# Designing a small binder for peptide deformylase

Peptide deformylase is a bacterial enzyme that removes the formyl group from the start of newly made proteins. The site considered here combines strands, neighbouring loops and a helix, with both hydrophobic and polar side chains on offer.

Target sequence: MNLIYYPNSFLEKQVKAFDIENPPVDPKELKANMVEIMLNNNGIGLAANQVEFDGQVFVMGDKEDNATICINPQILQHTEETVQDIEGCLSFPGIYINVTRPKEILAEWYNENLEKQTVKVGGYSAKCFLHEWDHLQGVTFKDRVSKLKWNMALKKARKKRKNV

The starting design is a 64-residue helical minibinder: NIAFESIDRIMKIMSILMSDPSEEELDEAEKELKEMRENGFFANLVEMLLKQLERMREEKKAQQ

Computed backbone of the complex, before any changes:
Amino acid sequence: MNLIYYPNSFLEKQVKAFDIENPPVDPKELKANMVEIMLNNNGIGLAANQVEFDGQVFVMGDKEDNATICINPQILQHTEETVQDIEGCLSFPGIYINVTRPKEILAEWYNENLEKQTVKVGGYSAKCFLHEWDHLQGVTFKDRVSKLKWNMALKKARKKRKNV
Amino acid sequence: NIAFESIDRIMKIMSILMSDPSEEELDEAEKELKEMRENGFFANLVEMLLKQLERMREEKKAQQ
């Protein structure tokens, strides 16, 4: 598995449900491989789309022994209240955009032992969870902002890259 | 092993650093980053953000 970058078309793919009954890969091995890529690239989250894996899977974490794999994640509920704050993405290096998302969610997923988890997620973790969940639907933060906002973010990223 | 609290902490710091922070906000972010470093959270990212924070202090001094 290797990290892919915009405009790779796999980022726009709605990936398939992960087969819990007949896993296409060992969930623990998948977690370890995705977490390694995420951490090596200074990420806090990574979705299957970003490594060309056709399955509803993402990881989030802060170190190798404190990471979560989310298999077949679902958003069961979300607040009407929203917050706007900056997002970045490993597949869009140097691009940072303010994105509006629900303040809190109730989420459900399977872990690496294929055990169901149901968790209320708030704050920046809700933003990260929703960002990774969007990837699995073929949606990126580019799709969550206006064309103007997107073009401004591209221009800012190109300017910063020239100065480095 | 859900790392949501530490994700909240690091994302808040990143948001501060990208929003033209005051010297007080830089001091608070630095204190938080050093605490996260001591606990081994986001090891490489924390070091990168500490370097970024130091560059931002130098740029502010140069503007004075």

None of these binders has been made or tested, so every structure and outcome is computed. Each trial modifies the best design so far and is compared with it. Substitutions are always in the binder.

## Trial 1: Positions 1, 8 and 18

Asn1 hydrogen-bonds through backbone to target Thr68, Asp8 bonds to target Tyr124 and Ser125, and Met18 rests against target Ile86 and Tyr96. Should we prioritize Asn1 to Phe, Asp8 to Gln and Met18 to Leu?

Result: No, predicted binding falls sharply, and the starting design stays.

The variant cannot be placed reliably on the target. Losing the Asp8 carboxylate, which suits backbone NH groups, may matter, but the three effects cannot be separated.

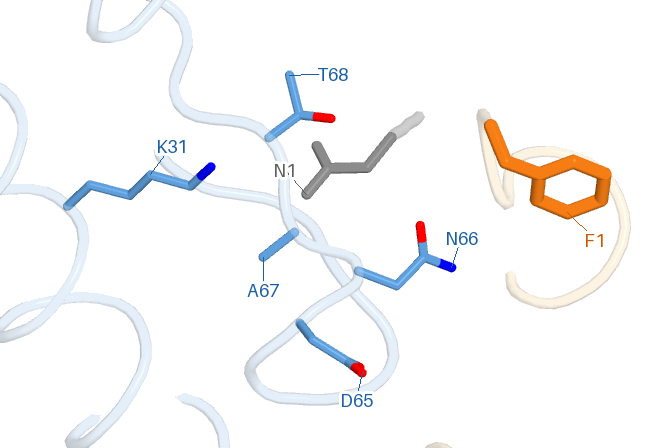
Asn1 to Phe, overlaid on the earlier pose near target Asn66, Ala67 and Thr68, with the old side chain gray, the new one orange and target residues blue. The close-ups each come from a single predicted structure, whose polar contacts are dashed; the text follows the consensus of the predictions, so the two can differ.

## Trial 2: Position 7

Ile7, in the binder's first helix, leans on target Met60. What does Ile7 to Ser mean for binding?

Result: Greatly reduced binding is predicted, so Ile7 stays.

Again, no trustworthy bound arrangement emerges. Small, polar serine probably leaves a hydrophobic patch unfilled.

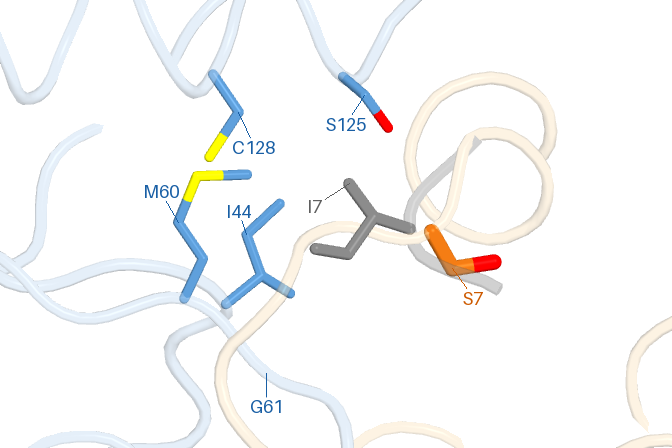
Ile7 to Ser, overlaid on the earlier pose near target Ile44, Met60 and Cys128.

## Trial 3: Position 18

Met18, farther along that helix, touches target Ile86 and Tyr96. Does Met18 to His make the association less stable?

Result: No, the modelled association becomes more stable, and His18 is carried forward.

Histidine keeps the same partners. A flat ring may sit against tyrosine better than flexible methionine does, though the contacts alone do not explain the gain.

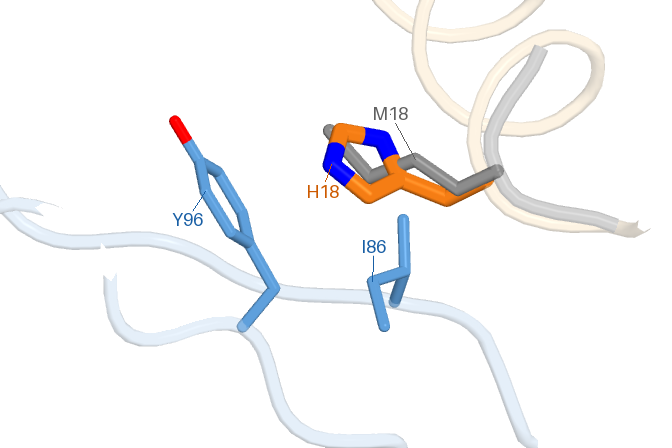
Met18 to His beside target Ile86 and Tyr96.

## Trial 4: Position 10

Ile10, in the first helix, only grazes target Ile44. If the design acquires Ile10 to Thr, which way does binding move?

Result: Downward, by prediction, so Ile10 remains.

Thr10 engages target Ile44 more fully, and binder Ile2 picks up target Met60, Ala67 and Thr68. However, binder Phe4 loses target Trp109, Ser6 loses target Asn66, and Met11 loses target Lys127. The helix seems to settle less favorably.

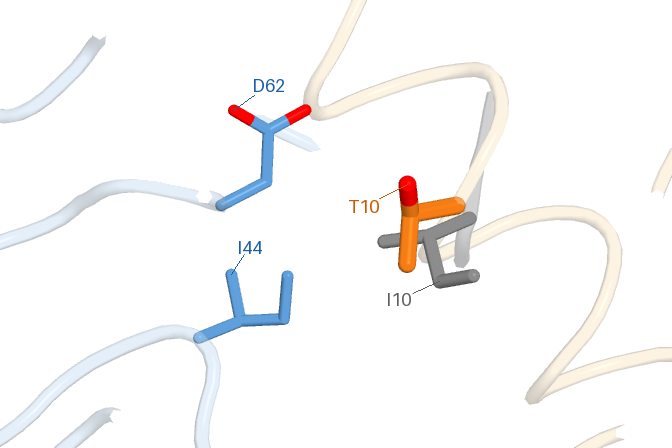
Ile10 to Thr near target Ile44 and Asp62.

## Trial 5: Position 3

Ala3, early in the first helix, now touches target Ala67 and makes a backbone hydrogen bond to target Asn66. Would Ala3 to Val help or hurt?

Result: It is predicted to help, and Val3 joins the best design so far.

The hydrogen bond drops out, but valine lies against both target residues. Its extra methyl groups probably cover this surface more fully.

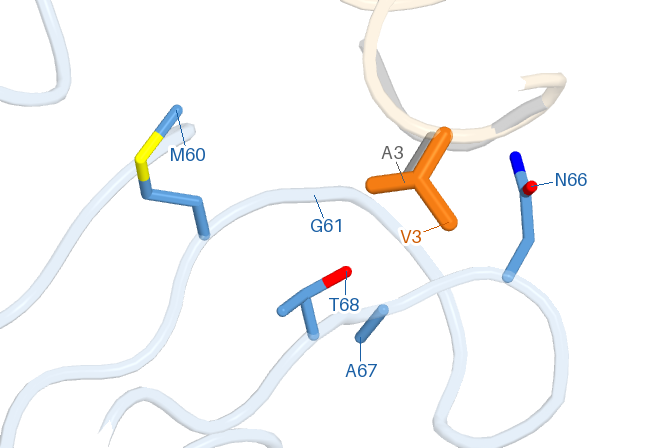
Ala3 to Val near target Met60, Asn66 and Ala67.

## Trial 6: Positions 2, 4 and 45

Phe4 nestles among target Met60, Trp109, Val121 and Ser125. Ile2 skims target Asn66, while Leu45, in the third helix, skims target Asn42 and Ile44. Do Ile2 to Arg, Phe4 to Val and Leu45 to Met deserve priority?

Result: No, predicted binding drops steeply, and the set is discarded.

Met45 sits closer to the target loop, and Arg2 makes a backbone bond to target Asn66. But Arg2 also approaches the like-charged target Lys63, and Val4 retains only target Ser125. Repulsion and lost hydrophobic contact could both contribute.

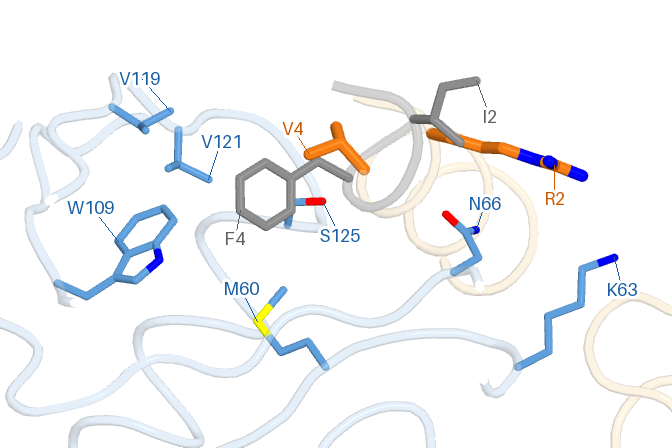
Phe4 to Val and Ile2 to Arg, with target Met60, Lys63, Trp109 and Val121.

## Trial 7: Positions 3, 4 and 7

Val3 touches target Asn66 and Ala67, Phe4 occupies its hydrophobic pocket, and Ile7 meets target Met60 and Gly61. What follows from Val3 to Pro, Phe4 to Trp and Ile7 to Phe?

Result: Computed binding is reduced, so none is kept.

Phe7 reaches farther, adding target Ile44, Ser125 and Cys128. Yet Pro3 loses target Ala67, and Trp4 loses target Trp109, Val121 and the backbone bond to Ser125. The larger rings may crowd each other, though no single substitution can be blamed.

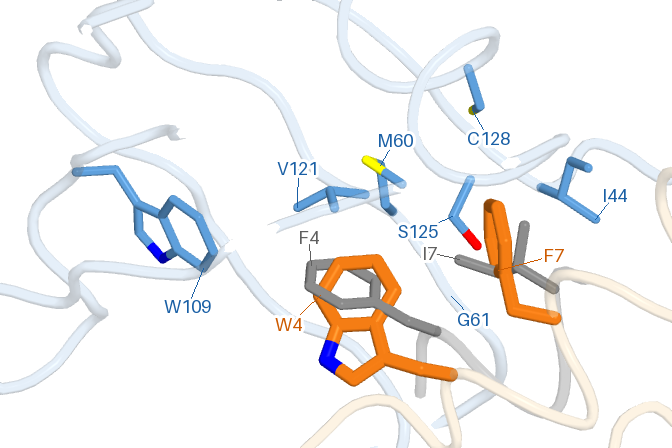
Ile7 to Phe and Phe4 to Trp among target Met60, Trp109, Ser125 and Cys128.

## Trial 8: Position 39

Asn39, in the binder's second helix, currently has no lasting contact with the target. Does Asn39 to Arg destabilize the association?

Result: No, predicted stability is about the same, and Asn39 stays.

Arginine finds no consistent partner either, and probably remains in solvent.

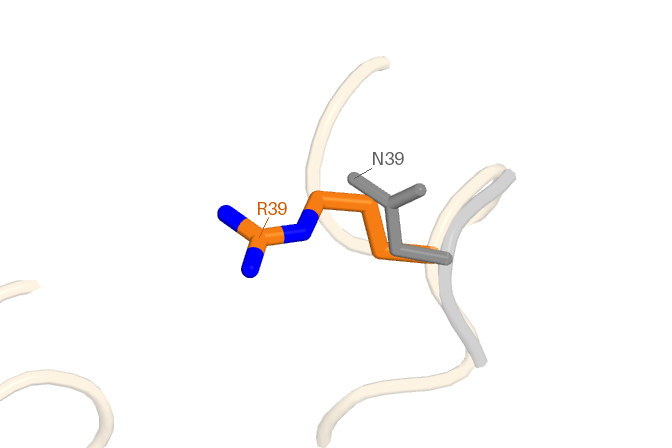
Asn39 to Arg, with no target residue close enough to draw.

## Trial 9: Position 4

Phe4 contacts target Met60, Trp109, Val121 and Ser125, also bonding to Ser125 through backbone. With Phe4 to Thr alone, where does binding go?

Result: It is expected to go down, so Phe4 is retained.

Threonine preserves the Ser125 interactions but loses the hydrophobic partners, and binder Ser6 no longer bonds to target Asn66. This isolated change suggests that the pocket needs a long nonpolar side chain, beyond what the backbone bond provides.

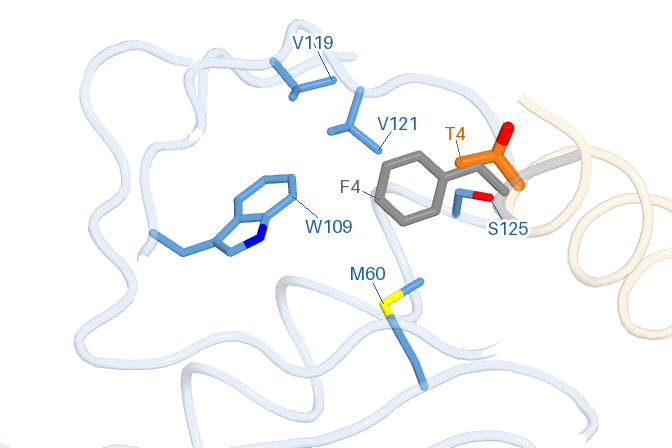
Phe4 to Thr near target Met60, Trp109, Val121 and Ser125.

## Trial 10: Positions 41, 44 and 48

Binder Phe41, in a loop, brushes target Asp62 and Asn66. In the third helix, binder Asn44 brushes target Leu39 and Asn42, and Met48 rests on that same Asn42. Would Phe41 to Ser, Asn44 to Gly and Met48 to Gln help or hurt?

Result: Together they help predicted binding, and all three are carried forward.

Ser41 hydrogen-bonds to target Asp62, as does binder Ser6 now. Gln48 bonds to target Asn42, which Gly44 hardly reaches. Matching polar target residues with polar partners is a plausible reason, but the credit belongs to the group.

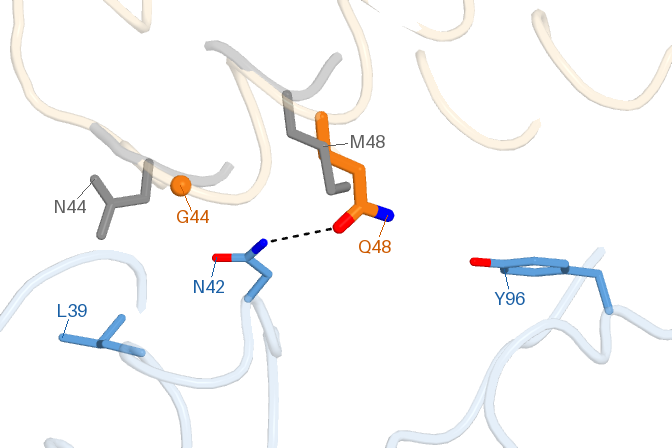
Met48 to Gln and Asn44 to Gly near target Leu39 and Asn42.

## Trial 11: Positions 2, 4 and 42

Ile2 grazes target Asn66, and Phe4 fills its pocket. Binder Phe42, in the loop, lies against target Ile44, Gly61 and Asp62, pairing backbones with Asp62. Should Ile2 to Ala, Phe4 to Met and Phe42 to Tyr get priority?

Result: There is no particular reason, as predicted binding is essentially unchanged. The set is not kept.

Ala2 makes a backbone bond to target Asn66, Tyr42 preserves the loop's contacts, and Met4 holds target Val121 and Ser125. Binder Ser6 loses its hydrogen bonds. Methionine may be a passable stand-in, or its companions may offset a cost.

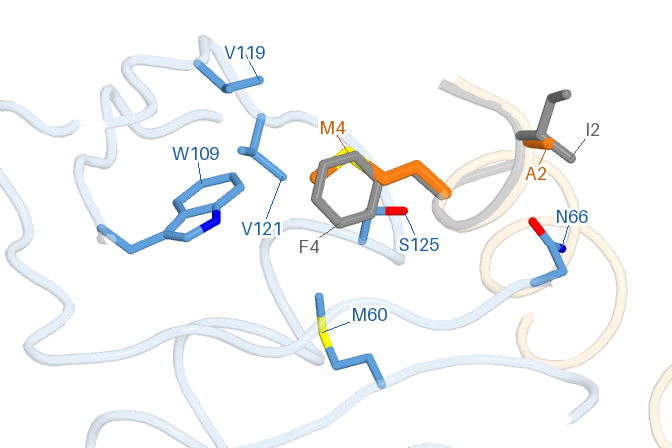
Phe4 to Met and Ile2 to Ala near target Asn66, Val121 and Ser125.

## Trial 12: Position 11

Met11, midway along the first helix, touches target Ile44, Tyr124 and Lys127. What is the consequence of Met11 to Leu?

Result: Modelled binding is practically unaltered, and Met11 stays.

Leucine keeps target Ile44 and Tyr124 but misses Lys127, suggesting that this last contact is dispensable.

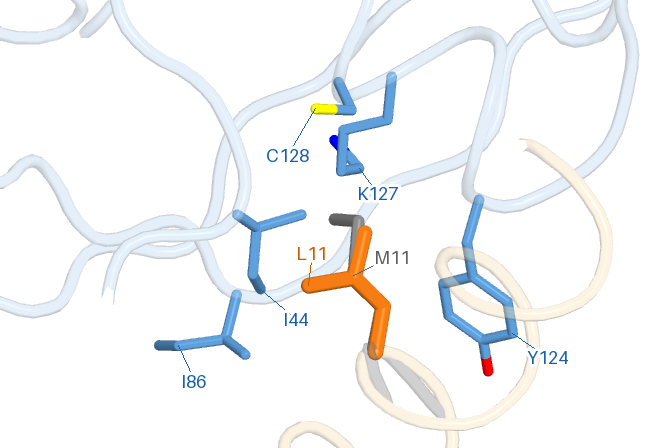
Met11 to Leu beside target Ile44, Tyr124 and Lys127.

## Trial 13: Position 10

Ile10 still makes only glancing contact with target Ile44. Does Ile10 to Tyr make the association less stable?

Result: Yes, it is predicted to be less stable, and Ile10 remains.

Tyrosine presses against target Ile44, while binder Val3 gains target Met60 and Thr68. The added contacts do not explain the decline. As with threonine, the start of the helix changes partners, so Ile10 may help seat it.

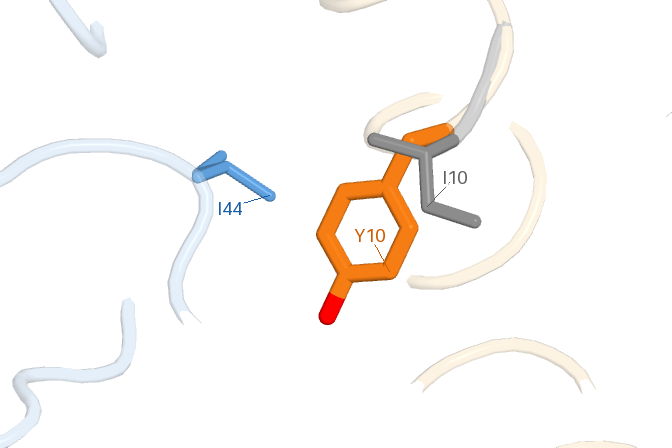
Ile10 to Tyr beside target Ile44.

## Trial 14: Positions 12, 14 and 18

In the first helix, Lys12 lies along target Tyr124. His18 contacts target Ile86 and Tyr96, which Met14 merely brushes. Which way would Lys12 to Arg, Met14 to Arg and His18 to Phe move binding?

Result: Predicted binding stays about flat, and the set is not adopted.

Arg12 and Phe18 keep their predecessors' partners, while Arg14 makes only light contacts, including target Glu87. This fits the idea that a ring suits position 18, without proving it.

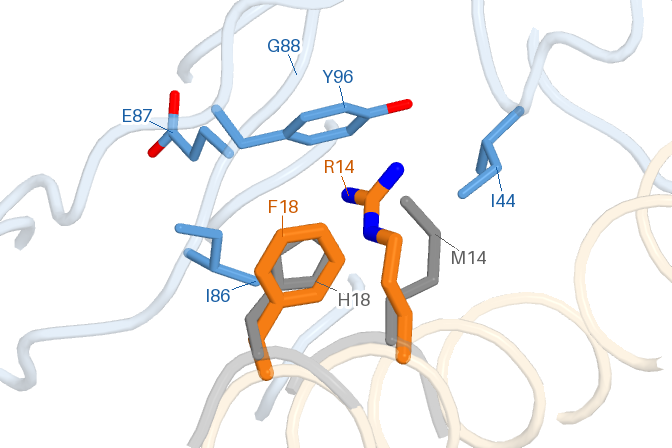
His18 to Phe and Met14 to Arg near target Ile86, Glu87 and Tyr96.

## Trial 15: Position 25

Glu25, in the second helix, has no regular target partner. Would Glu25 to Gln help or hurt?

Result: Neither, really, in the prediction, so Glu25 stays.

Glutamine also stays clear of the target, so the charge here probably matters little.

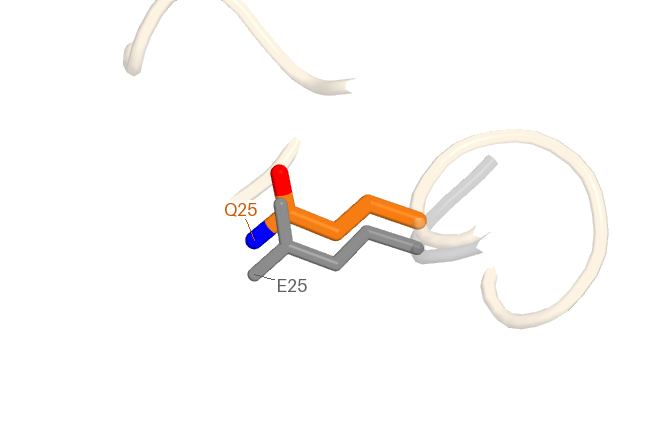
Glu25 to Gln, with no target residue close enough to draw.

## Trial 16: Position 11

Met11 sits against target Ile44, Tyr124 and Lys127. Is Met11 to Trp worth prioritizing?

Result: Not especially, since computed binding hardly changes. Met11 is retained.

Tryptophan keeps those partners, adds target Glu87 and Cys128, and hydrogen-bonds to the backbone of target Ile86. These additions bring no evident benefit. Like leucine, it may simply satisfy a need to cover target Ile44 and Tyr124.

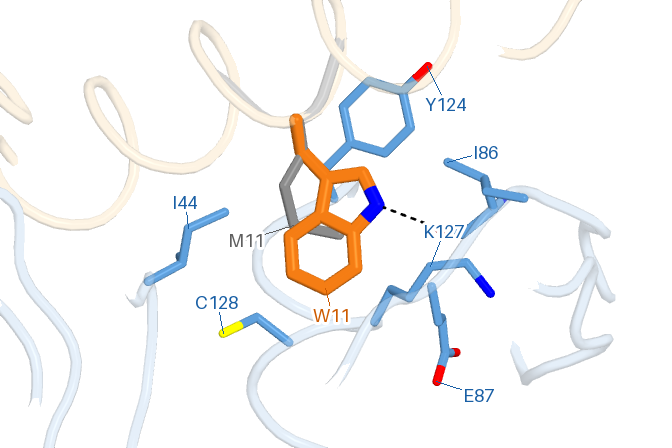
Met11 to Trp among target Ile44, Ile86, Glu87 and Tyr124.

## Trial 17: Position 39

Binder Asn39 now makes a backbone hydrogen bond to target Lys63. What does Asn39 to Asp do to binding?

Result: Predicted binding is about the same, and Asn39 stays.

Aspartate forms no persistent contact, even with that lysine, and small gains and losses occur elsewhere. With arginine also neutral, this position appears peripheral.

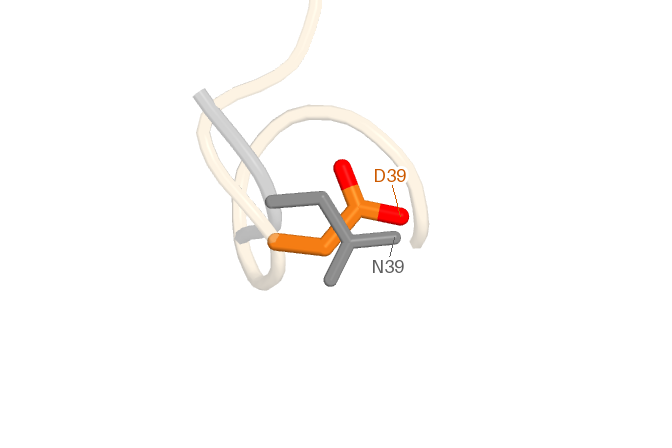
Asn39 to Asp, with no target residue close enough to draw.

## What this target wants

The overall best design comes from trial 10: NIVFESIDRIMKIMSILHSDPSEEELDEAEKELKEMRENGSFAGLVEQLLKQLERMREEKKAQQ

It carries Ala3 to Val, Met18 to His, Phe41 to Ser, Asn44 to Gly and Met48 to Gln. It is predicted to bind far better than the start, with a confidently modelled interface.

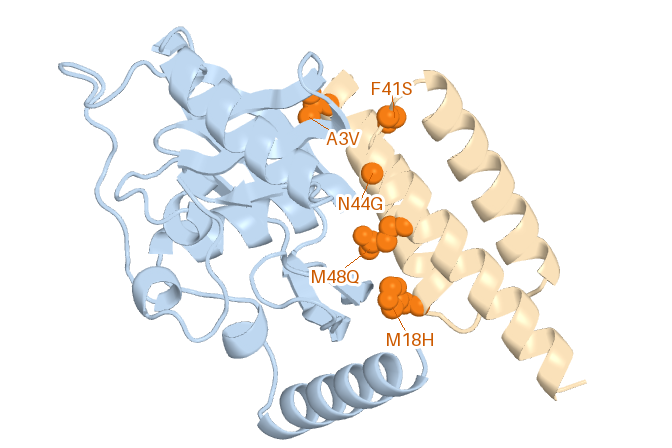
The final complex, with the target pale blue, the binder pale orange and side chains that differ from the start as orange spheres.

The predictions favor a first helix anchored by hydrophobic side chains: Phe4 among target Met60, Trp109 and Val121, and Ile7 against target Met60 and Cys128. Valine suits position 3 and histidine suits position 18, while position 11 accepts hydrophobic residues of varied size. Binder Phe42 adds contact with target Ile44 and a backbone bond to Asp62, though its importance is not tested alone.

Around these, the favored design places polar partners. Binder Ser6 and Ser41 bond to target Asp62, Asp8 to target Tyr124 and Ser125, Ser15 to target Asp85, and Gln48 to target Asn42.

The predictions argue against small polar residues at positions 4 and 7, and against threonine or tyrosine at position 10. More tentatively, they discourage replacing Asp8 or placing positive charge near target Lys63. Changing charge at binder positions 25 and 39 offers little, and extra contacts alone do not ensure better predicted binding.